# Edits to a minibinder against a CinA family protein from Terrimonas ferruginea

Target, the CinA family protein: MINANLLNPIRDHLIQEQETLAVAESVTSGLLQFMFSQVDEASRFYEGGITVYNLQQKIRQLAVDPVHARQTNCVSEKVAEQMAKHVARLFGSNWGIGITGYASPVPEGNNKVYAYLAIAHGKEICYKGRLEAPEENAMAANQNYYAKSALTKLLMCLEQVVS

Starting binder: MTNEEFLTLAFRGIEWMFDNLPDEEFFIYRNLLAGAMYVQNAGGKLSKEDREYVIKVARRFAQ

Co-folded model of the target and the binder:
Amino acid sequence: MINANLLNPIRDHLIQEQETLAVAESVTSGLLQFMFSQVDEASRFYEGGITVYNLQQKIRQLAVDPVHARQTNCVSEKVAEQMAKHVARLFGSNWGIGITGYASPVPEGNNKVYAYLAIAHGKEICYKGRLEAPEENAMAANQNYYAKSALTKLLMCLEQVVS
Amino acid sequence: MTNEEFLTLAFRGIEWMFDNLPDEEFFIYRNLLAGAMYVQNAGGKLSKEDREYVIKVARRFAQ
């Protein structure tokens, strides 16, 4: 299992605390959902997730702020936070992950490669931040980096929340 | 009100409902407001009656 050193401790924390997780992806296009699905006993903590690949789906599925999302091409800290909070509410999970950004240089991102990641626990944002990736990397490498970063930050959040 | 004002009001309503309503009420009104935002942002037109109803619901909750 790829990333077992992150996924196994995440599973163990969530199962021990009797908590669950859902994910909302854009740029990572289901990769993070796939990573969680590979974990033994995933059904005990993993509620599932959704890929919302454009503005209209972010509005329709996750009730993301349409004015702000349009102004930022859906790539901002606020959009990631809304995705994280709203996916958790949608799936009835304790934790939510939201990620939106660019996996390759495009004019809309000023030819830079970056994403915003947010992690919600209930109504609180446990983590929010910007992830930067090299412009020369292949798209798939950047997507994998973003998904692995989401696992890293989630584990950090779980290690800070002690029952 | 303008379309941008409409969208902003509807989203404010969703934010308040997220923080304050239990699931059985939240999803009913959230689906109404998110659907309205989706239609309006796609360049569609809500009927006058539907637009007025959405505004009424959003104002009830936009605190």

All structures and binding effects described here come from computation rather than measurement.

## 1. Binder positions 4, 11, 34 and 42

Methionine in place of Glu4, leucine in place of Phe11, and valine in place of both Ala34 and Ala42 likely give a far poorer binder than the starting design. Originally, Phe11 rests against the target's Val64, Asp65 and Gln82, Glu4 meets Val67, Ala34 meets Ala63, and Ala42 grazes Gln56. The edited binder cannot be placed reliably. Losing the ring at 11 or crowding Ala63 could contribute, but neither is tested alone.

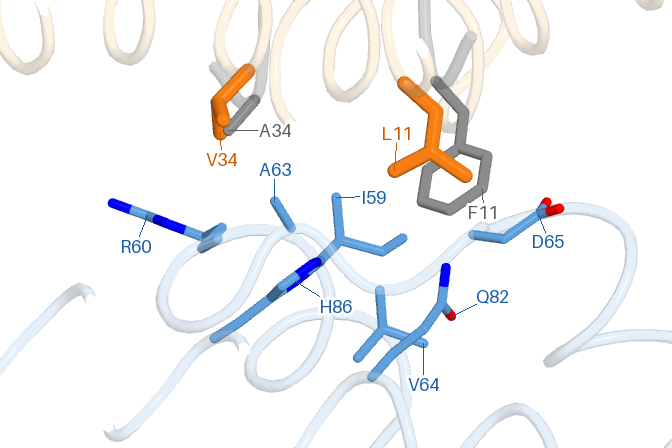
Leucine in place of Phe11 and valine in place of Ala34 near the target's Ala63, Val64, Asp65 and Gln82, with old side chains gray, new ones orange and target residues blue. Dashes in these pictures mark polar contacts in a single prediction; the discussion ignores those that don't recur across predictions.

## 2. Binder positions 11, 18, 23 and 27

If methionine is introduced in place of Phe11, valine in place of Phe18, glutamate in place of Asp23 and tyrosine in place of Phe27, the predicted verdict is severe impairment. Before the edits, Phe18 lies against the target's Lys85, His86, Arg89 and Lys123, Phe27 covers Arg89 and Leu90, and Asp23 forms a salt bridge with Arg89. No dependable binding arrangement emerges afterward, perhaps because so much changes around that arginine.

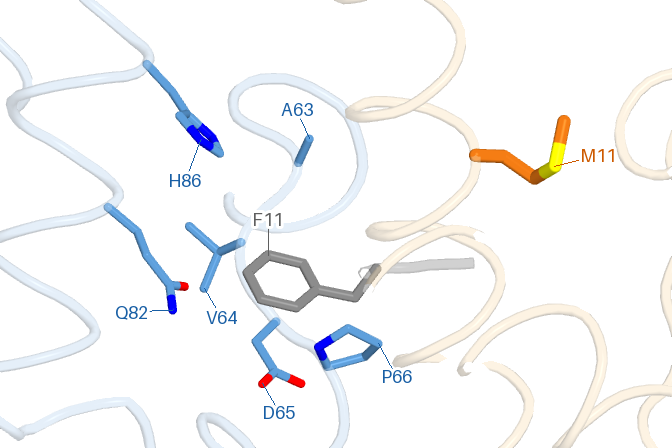
Methionine in place of Phe11, overlaid on the earlier design's pose, near the target's Val64, Asp65 and Gln82.

## 3. Binder positions 21 and 38

Predicted affinity following valine in place of Leu21 and tryptophan in place of Tyr38 turns out much lower. Val21 keeps the loop's backbone hydrogen bond to the target's Arg89. Trp38, like the tyrosine, touches Gln56 and Arg60 and has a backbone hydrogen bond with Gln56. The binder's Phe27 loses Arg89, but the contacts otherwise do little to explain so large a decline.

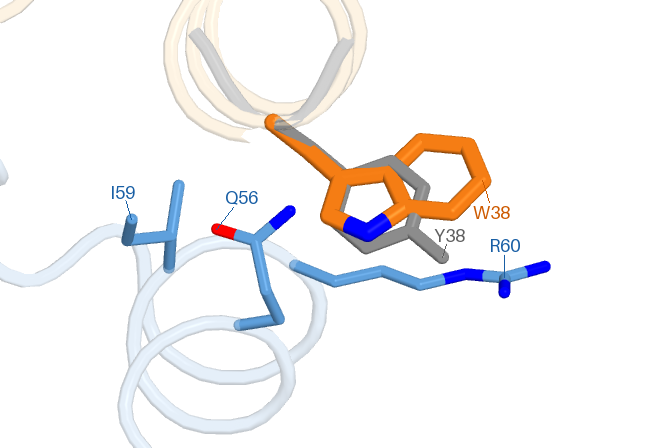
Tryptophan in place of Tyr38 beside the target's Gln56, Ile59 and Arg60.

## 4. Binder position 4

With asparagine in place of Glu4, affinity for the target will probably stay put. The shorter, neutral side chain still meets the target's Val67 and adds a hydrogen bond to Arg70. The binder's Glu15 also gains a salt bridge with Lys85 and a hydrogen bond to His86. Exposed polar contacts compete with water, which may explain why they bring no clear benefit. The starting design remains the best so far.

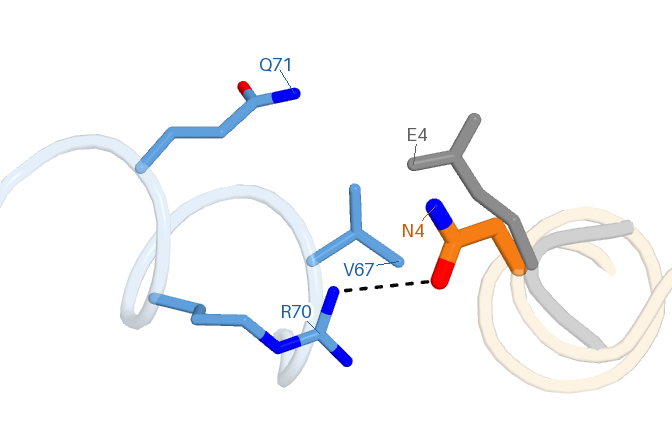
Asparagine in place of Glu4 near the target's Val67, Arg70 and Gln71.

## 5. Binder positions 27 and 42

Arginine in place of Phe27 and phenylalanine in place of Ala42 likely make the binder much looser. Arg27 gives up the ring's contacts with the target's Arg89 and Leu90, and its positive charge would be a poor match for either. Phe42 reaches Leu55, Gln56 and Ile59, but the binder's Tyr38 and Asn41 lose their hydrogen bonds to Gln56. Either edit could be responsible.

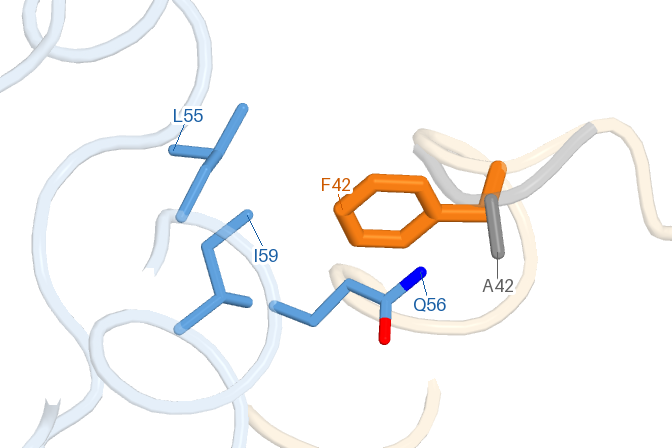
Phenylalanine in place of Ala42 beside the target's Leu55, Gln56 and Ile59.

## 6. Binder positions 4 and 11

Under lysine in place of Glu4 and methionine in place of Phe11, modelled affinity goes down. Lys4 still touches the target's Val67, whereas Met11 keeps Asp65 and loses Val64 and Gln82. Farther along the binder, Phe18 trades Lys85 for Ala63, and Phe27 leaves Arg89 and Leu90. A flexible chain may fill this site less well than a flat ring, although the charge reversal at 4 could also matter.

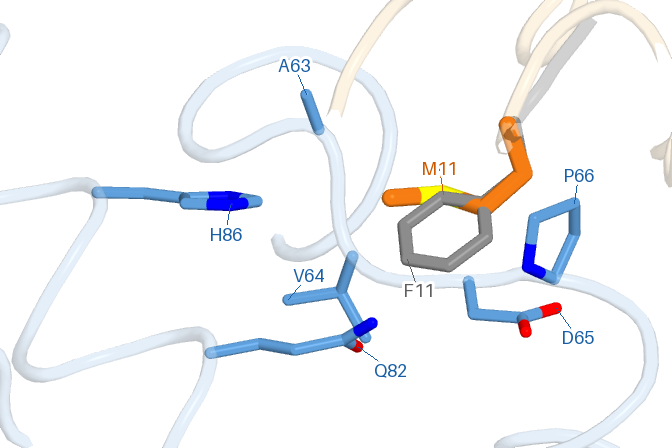
Methionine in place of Phe11 near the target's Val64, Asp65 and Gln82.

## 7. Binder position 13

Alanine in place of Gly13 likely gives a better binder than the best design so far. Neither residue makes lasting contact with the target. Alanine favors helical structure more than glycine does, so it plausibly steadies the first helix, which carries Phe11, Ile14 and Phe18. Ala13 is carried forward.

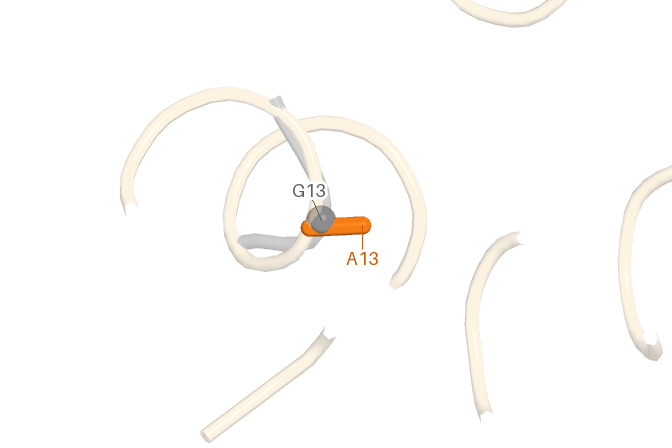
Alanine in place of Gly13, with no target residue near enough to show.

## 8. Binder positions 17 and 40

If isoleucine is introduced in place of both Met17 and Gln40, the computed verdict for binding is improvement. Neither original residue engages the target consistently. Ile17 in the first helix only brushes the target's Arg89, and Ile40 in the second stays clear. Better hydrophobic packing within the binder is possible, but the interface offers no explanation. Both edits are kept.

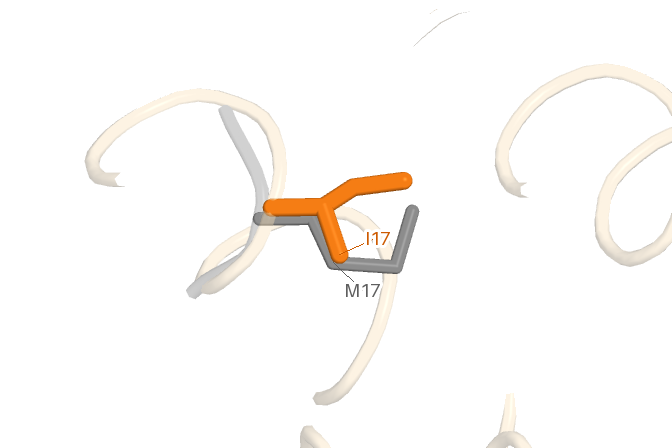
Isoleucine in place of Met17, with no target residue close enough to draw.

## 9. Binder positions 11, 24, 28 and 61

Predicted affinity following tyrosine in place of Phe11, arginine in place of both Glu24 and Ile28, and tyrosine in place of Phe61 turns out higher. Tyr11 preserves the ring's contacts with the target's Val64, Asp65 and Gln82, and adds a hydrogen bond to Gln82, as its hydroxyl allows. The binder's Phe26 also gains contact with His86. Positions 24, 28 and 61 have no persistent target contact before or after. The new bond is a plausible contributor, but its effect is not isolated. All four edits join the best design so far.

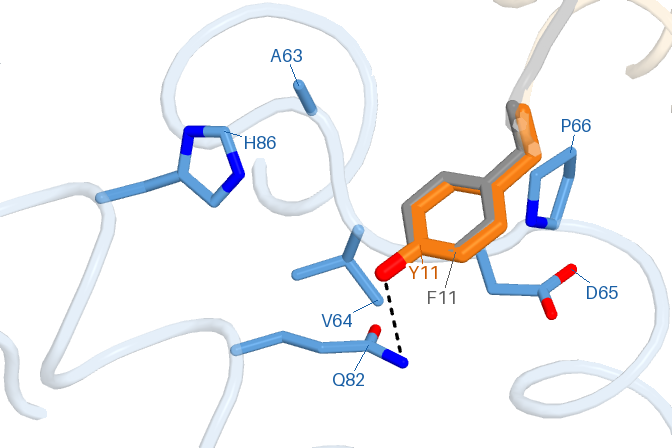
Tyrosine in place of Phe11 near the target's Val64, Asp65, Gln82 and His86.

## 10. Binder position 14

With arginine in place of Ile14, affinity will probably decrease sharply. The isoleucine sits against the target's Ala63, and the edited binder has no trustworthy placement. Alanine's methyl group offers nothing to offset a buried charge, so this position appears to need a nonpolar side chain.

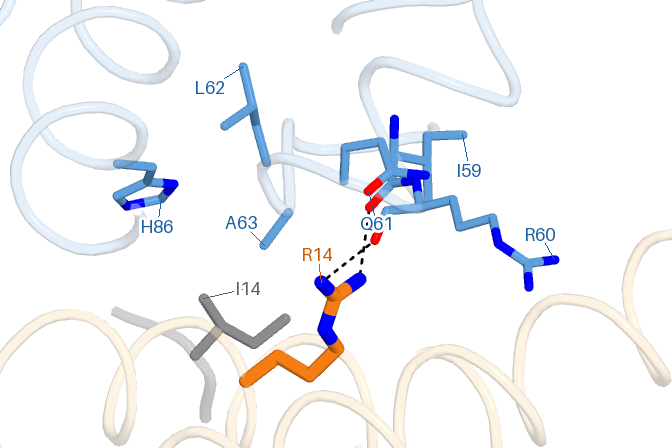
Arginine in place of Ile14 near the target's Leu62, Ala63 and His86.

## 11. Binder positions 37 and 41

Phenylalanine in place of Met37 and glycine in place of Asn41 likely make a far looser binder than the best design so far. Phe37 retains the methionine's contacts with the target's Ile59 and Pro66. Asn41 touches those same residues and hydrogen-bonds to Gln56 and Arg70, while glycine manages only a backbone bond to Gln56. The binder's Tyr38 loses its own bond to Gln56. Removing the amide and loosening the helix could explain the result, though the bulkier Phe37 may share the blame.

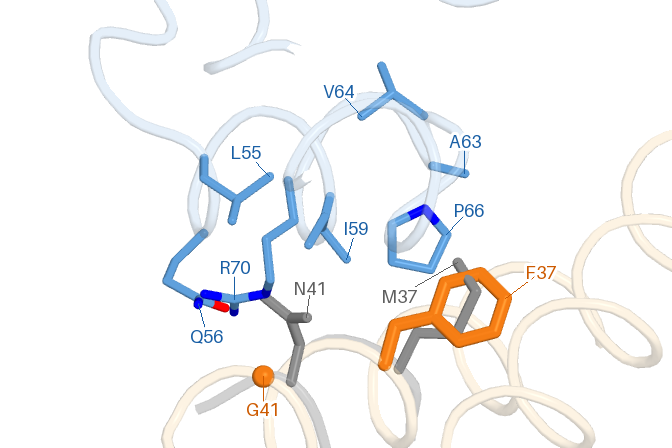
Phenylalanine in place of Met37 and glycine in place of Asn41 near the target's Gln56, Ile59, Pro66 and Arg70.

## 12. Binder positions 7, 11, 19 and 38

Under arginine in place of Leu7, asparagine in place of Tyr11, and tryptophan in place of both Asp19 and Tyr38, expected affinity goes down steeply. Beforehand, Leu7 leans on the target's Pro66 and Val67, and Asp19 has a backbone hydrogen bond with Lys123. The new design's position on the target is uncertain. Polar side chains at 7 and 11 would sacrifice hydrophobic contact, and Trp38 also features in the unfavorable design 3, so several causes are possible.

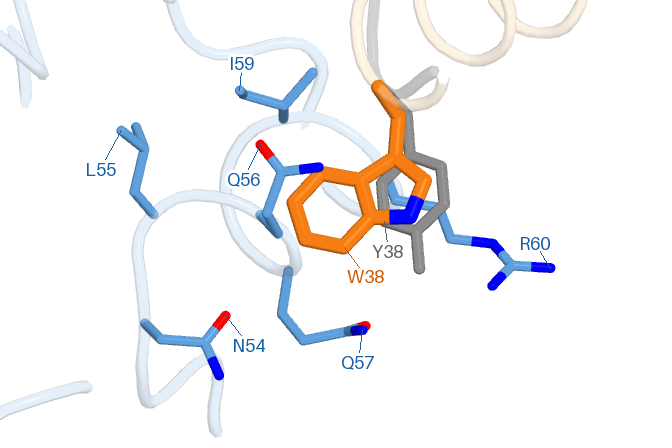
Tryptophan in place of Tyr38, superimposed on the earlier design's pose, near the target's Gln56, Ile59 and Arg60.

## 13. Binder positions 11 and 22

Leucine in place of Tyr11 and glutamine in place of Pro22 likely yield a much poorer binder. Leu11 retains only the target's Asp65, losing Val64 and all contact with Gln82, much as methionine does in design 6. Gln22 grazes Arg89 as the proline did, but may leave the loop more flexible. The binder's Asp23 loses its salt bridge to Arg89, while Asp19 gains one to Lys85. The pattern again suggests that position 11 needs a ring.

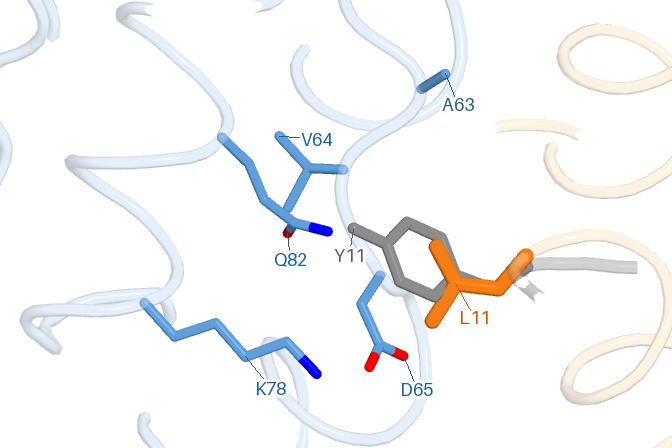
Leucine in place of Tyr11 near the target's Val64, Asp65 and Gln82.

## 14. Binder positions 4, 14, 26 and 41

If proline is introduced in place of Glu4, serine in place of both Ile14 and Asn41, and glutamine in place of Phe26, the predicted verdict is heavy impairment. No credible complex results. The edits remove the nonpolar partner of the target's Ala63, the ring against His86 and Arg89, and the amide that links Gln56 and Arg70. Their separate costs are unknown.

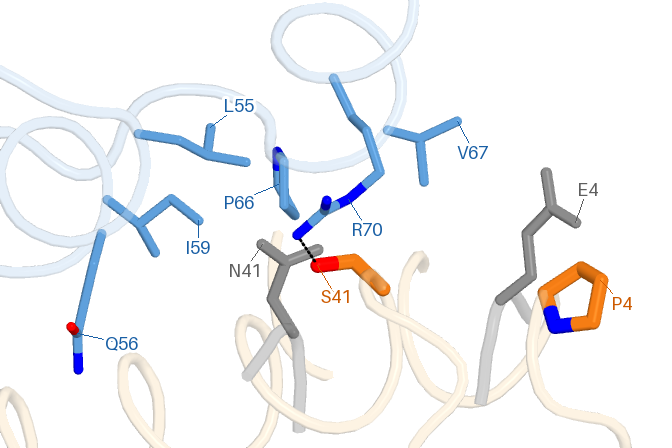
Serine in place of Asn41 and proline in place of Glu4 near the target's Gln56, Pro66, Val67 and Arg70.

## 15. Binder positions 23 and 38

Computed affinity following tryptophan in place of Asp23 and lysine in place of Tyr38 turns out far lower, and the binder's placement is unresolved. Tryptophan cannot reproduce the salt bridge to the target's Arg89. Lysine would put a positive charge beside Arg60, where the tyrosine ring lay. Both edits may weaken the second helix's hold.

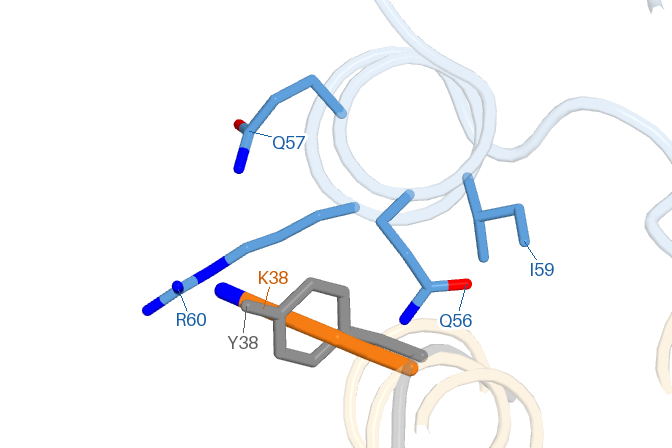
Lysine in place of Tyr38, laid over the earlier design's pose, near the target's Gln56 and Arg60.

## 16. Binder position 23

With leucine in place of Asp23, affinity will probably decrease. The salt bridge to the target's Arg89 gives way to a glancing contact. The binder's rings also rearrange: Phe26 loses His86, Phe27 loses Arg89, and Phe18 exchanges Lys85 for Ala63 and Leu90. A new salt bridge from the binder's Asp19 to Lys85 does not appear to compensate. This single edit suggests that aspartate helps organize the contacts around Arg89.

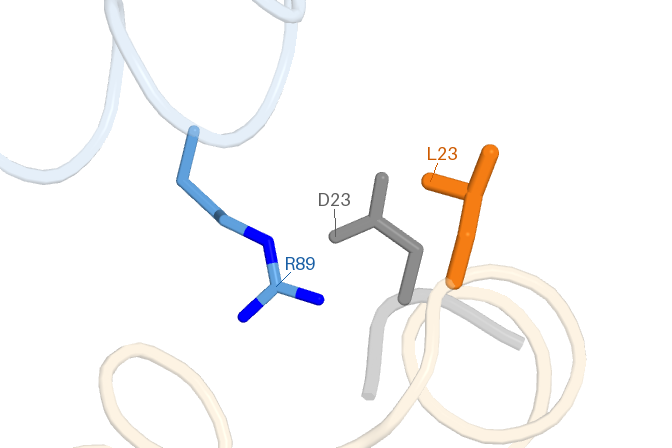
Leucine in place of Asp23 beside the target's Arg89.

## 17. Binder positions 7 and 26

Phenylalanine in place of Leu7 and methionine in place of Phe26 likely make the binder much looser. Phe7 keeps the target's Pro66 and Val67 and also reaches Arg70, while Met26 keeps Arg89 but loses His86. The binder's Tyr11 and Glu15 gain contacts with His86, and Glu15 pairs with Lys85. However, Phe18 leaves Lys85, Phe27 leaves Arg89 and Asn41 leaves Pro66. Extra bulk at 7 or the missing ring at 26 may unsettle the fit.

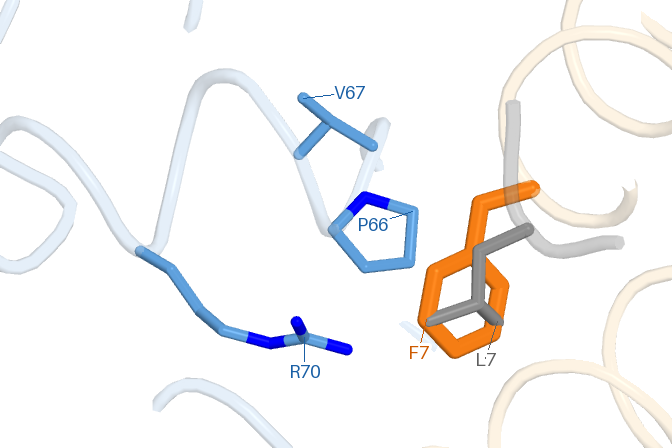
Phenylalanine in place of Leu7 beside the target's Pro66, Val67 and Arg70.

## The best design and what the target favors

Design 9 is the best overall. It carries Tyr11, Ala13, Ile17, Arg24, Arg28, Ile40 and Tyr61, has a confidently modelled interface, and is predicted to bind far better than the starting design.

Final binder: MTNEEFLTLAYRAIEWIFDNLPDREFFRYRNLLAGAMYVINAGGKLSKEDREYVIKVARRYAQ

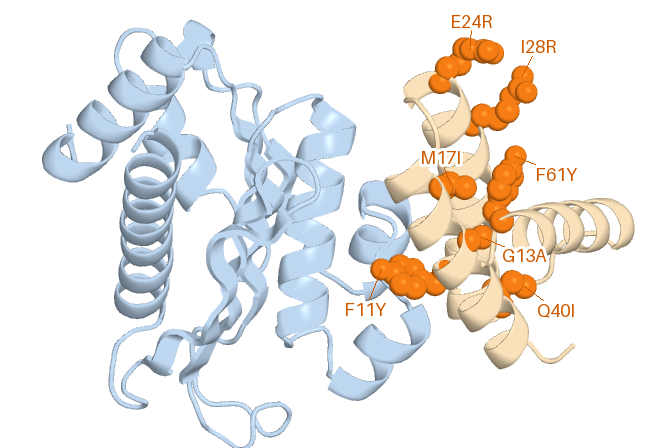
The final complex, with the target pale blue, the binder pale orange and side chains that differ from the start as orange spheres.

Along the binder's first helix, the predictions favor Leu7 against the target's Pro66 and Val67, nonpolar Ile14 against Ala63, and an aromatic ring at 11 across Val64, Asp65 and Gln82, where tyrosine adds a hydrogen bond. Around the target's His86, Arg89 and Leu90, they favor the rings of Phe18, Phe26 and Phe27, with Asp23 supplying a negative charge for Arg89. Farther along the second helix, they favor small Ala34 at Ala63, Met37 at Ile59 and Pro66, Tyr38 at Gln56 and Arg60, and the Asn41 amide between Gln56 and Arg70. Position 4 tolerates asparagine, and edits off the interface can help, as alanine in place of Gly13 shows.

The predictions argue most directly against arginine at 14 and leucine at 23. From combined edits, and so with less certainty, they also disfavor removing the interface rings, shrinking Asn41, or adding bulk at 7, 38 or 42. Throughout, they favor preserving the existing fit over gaining new contacts at its expense.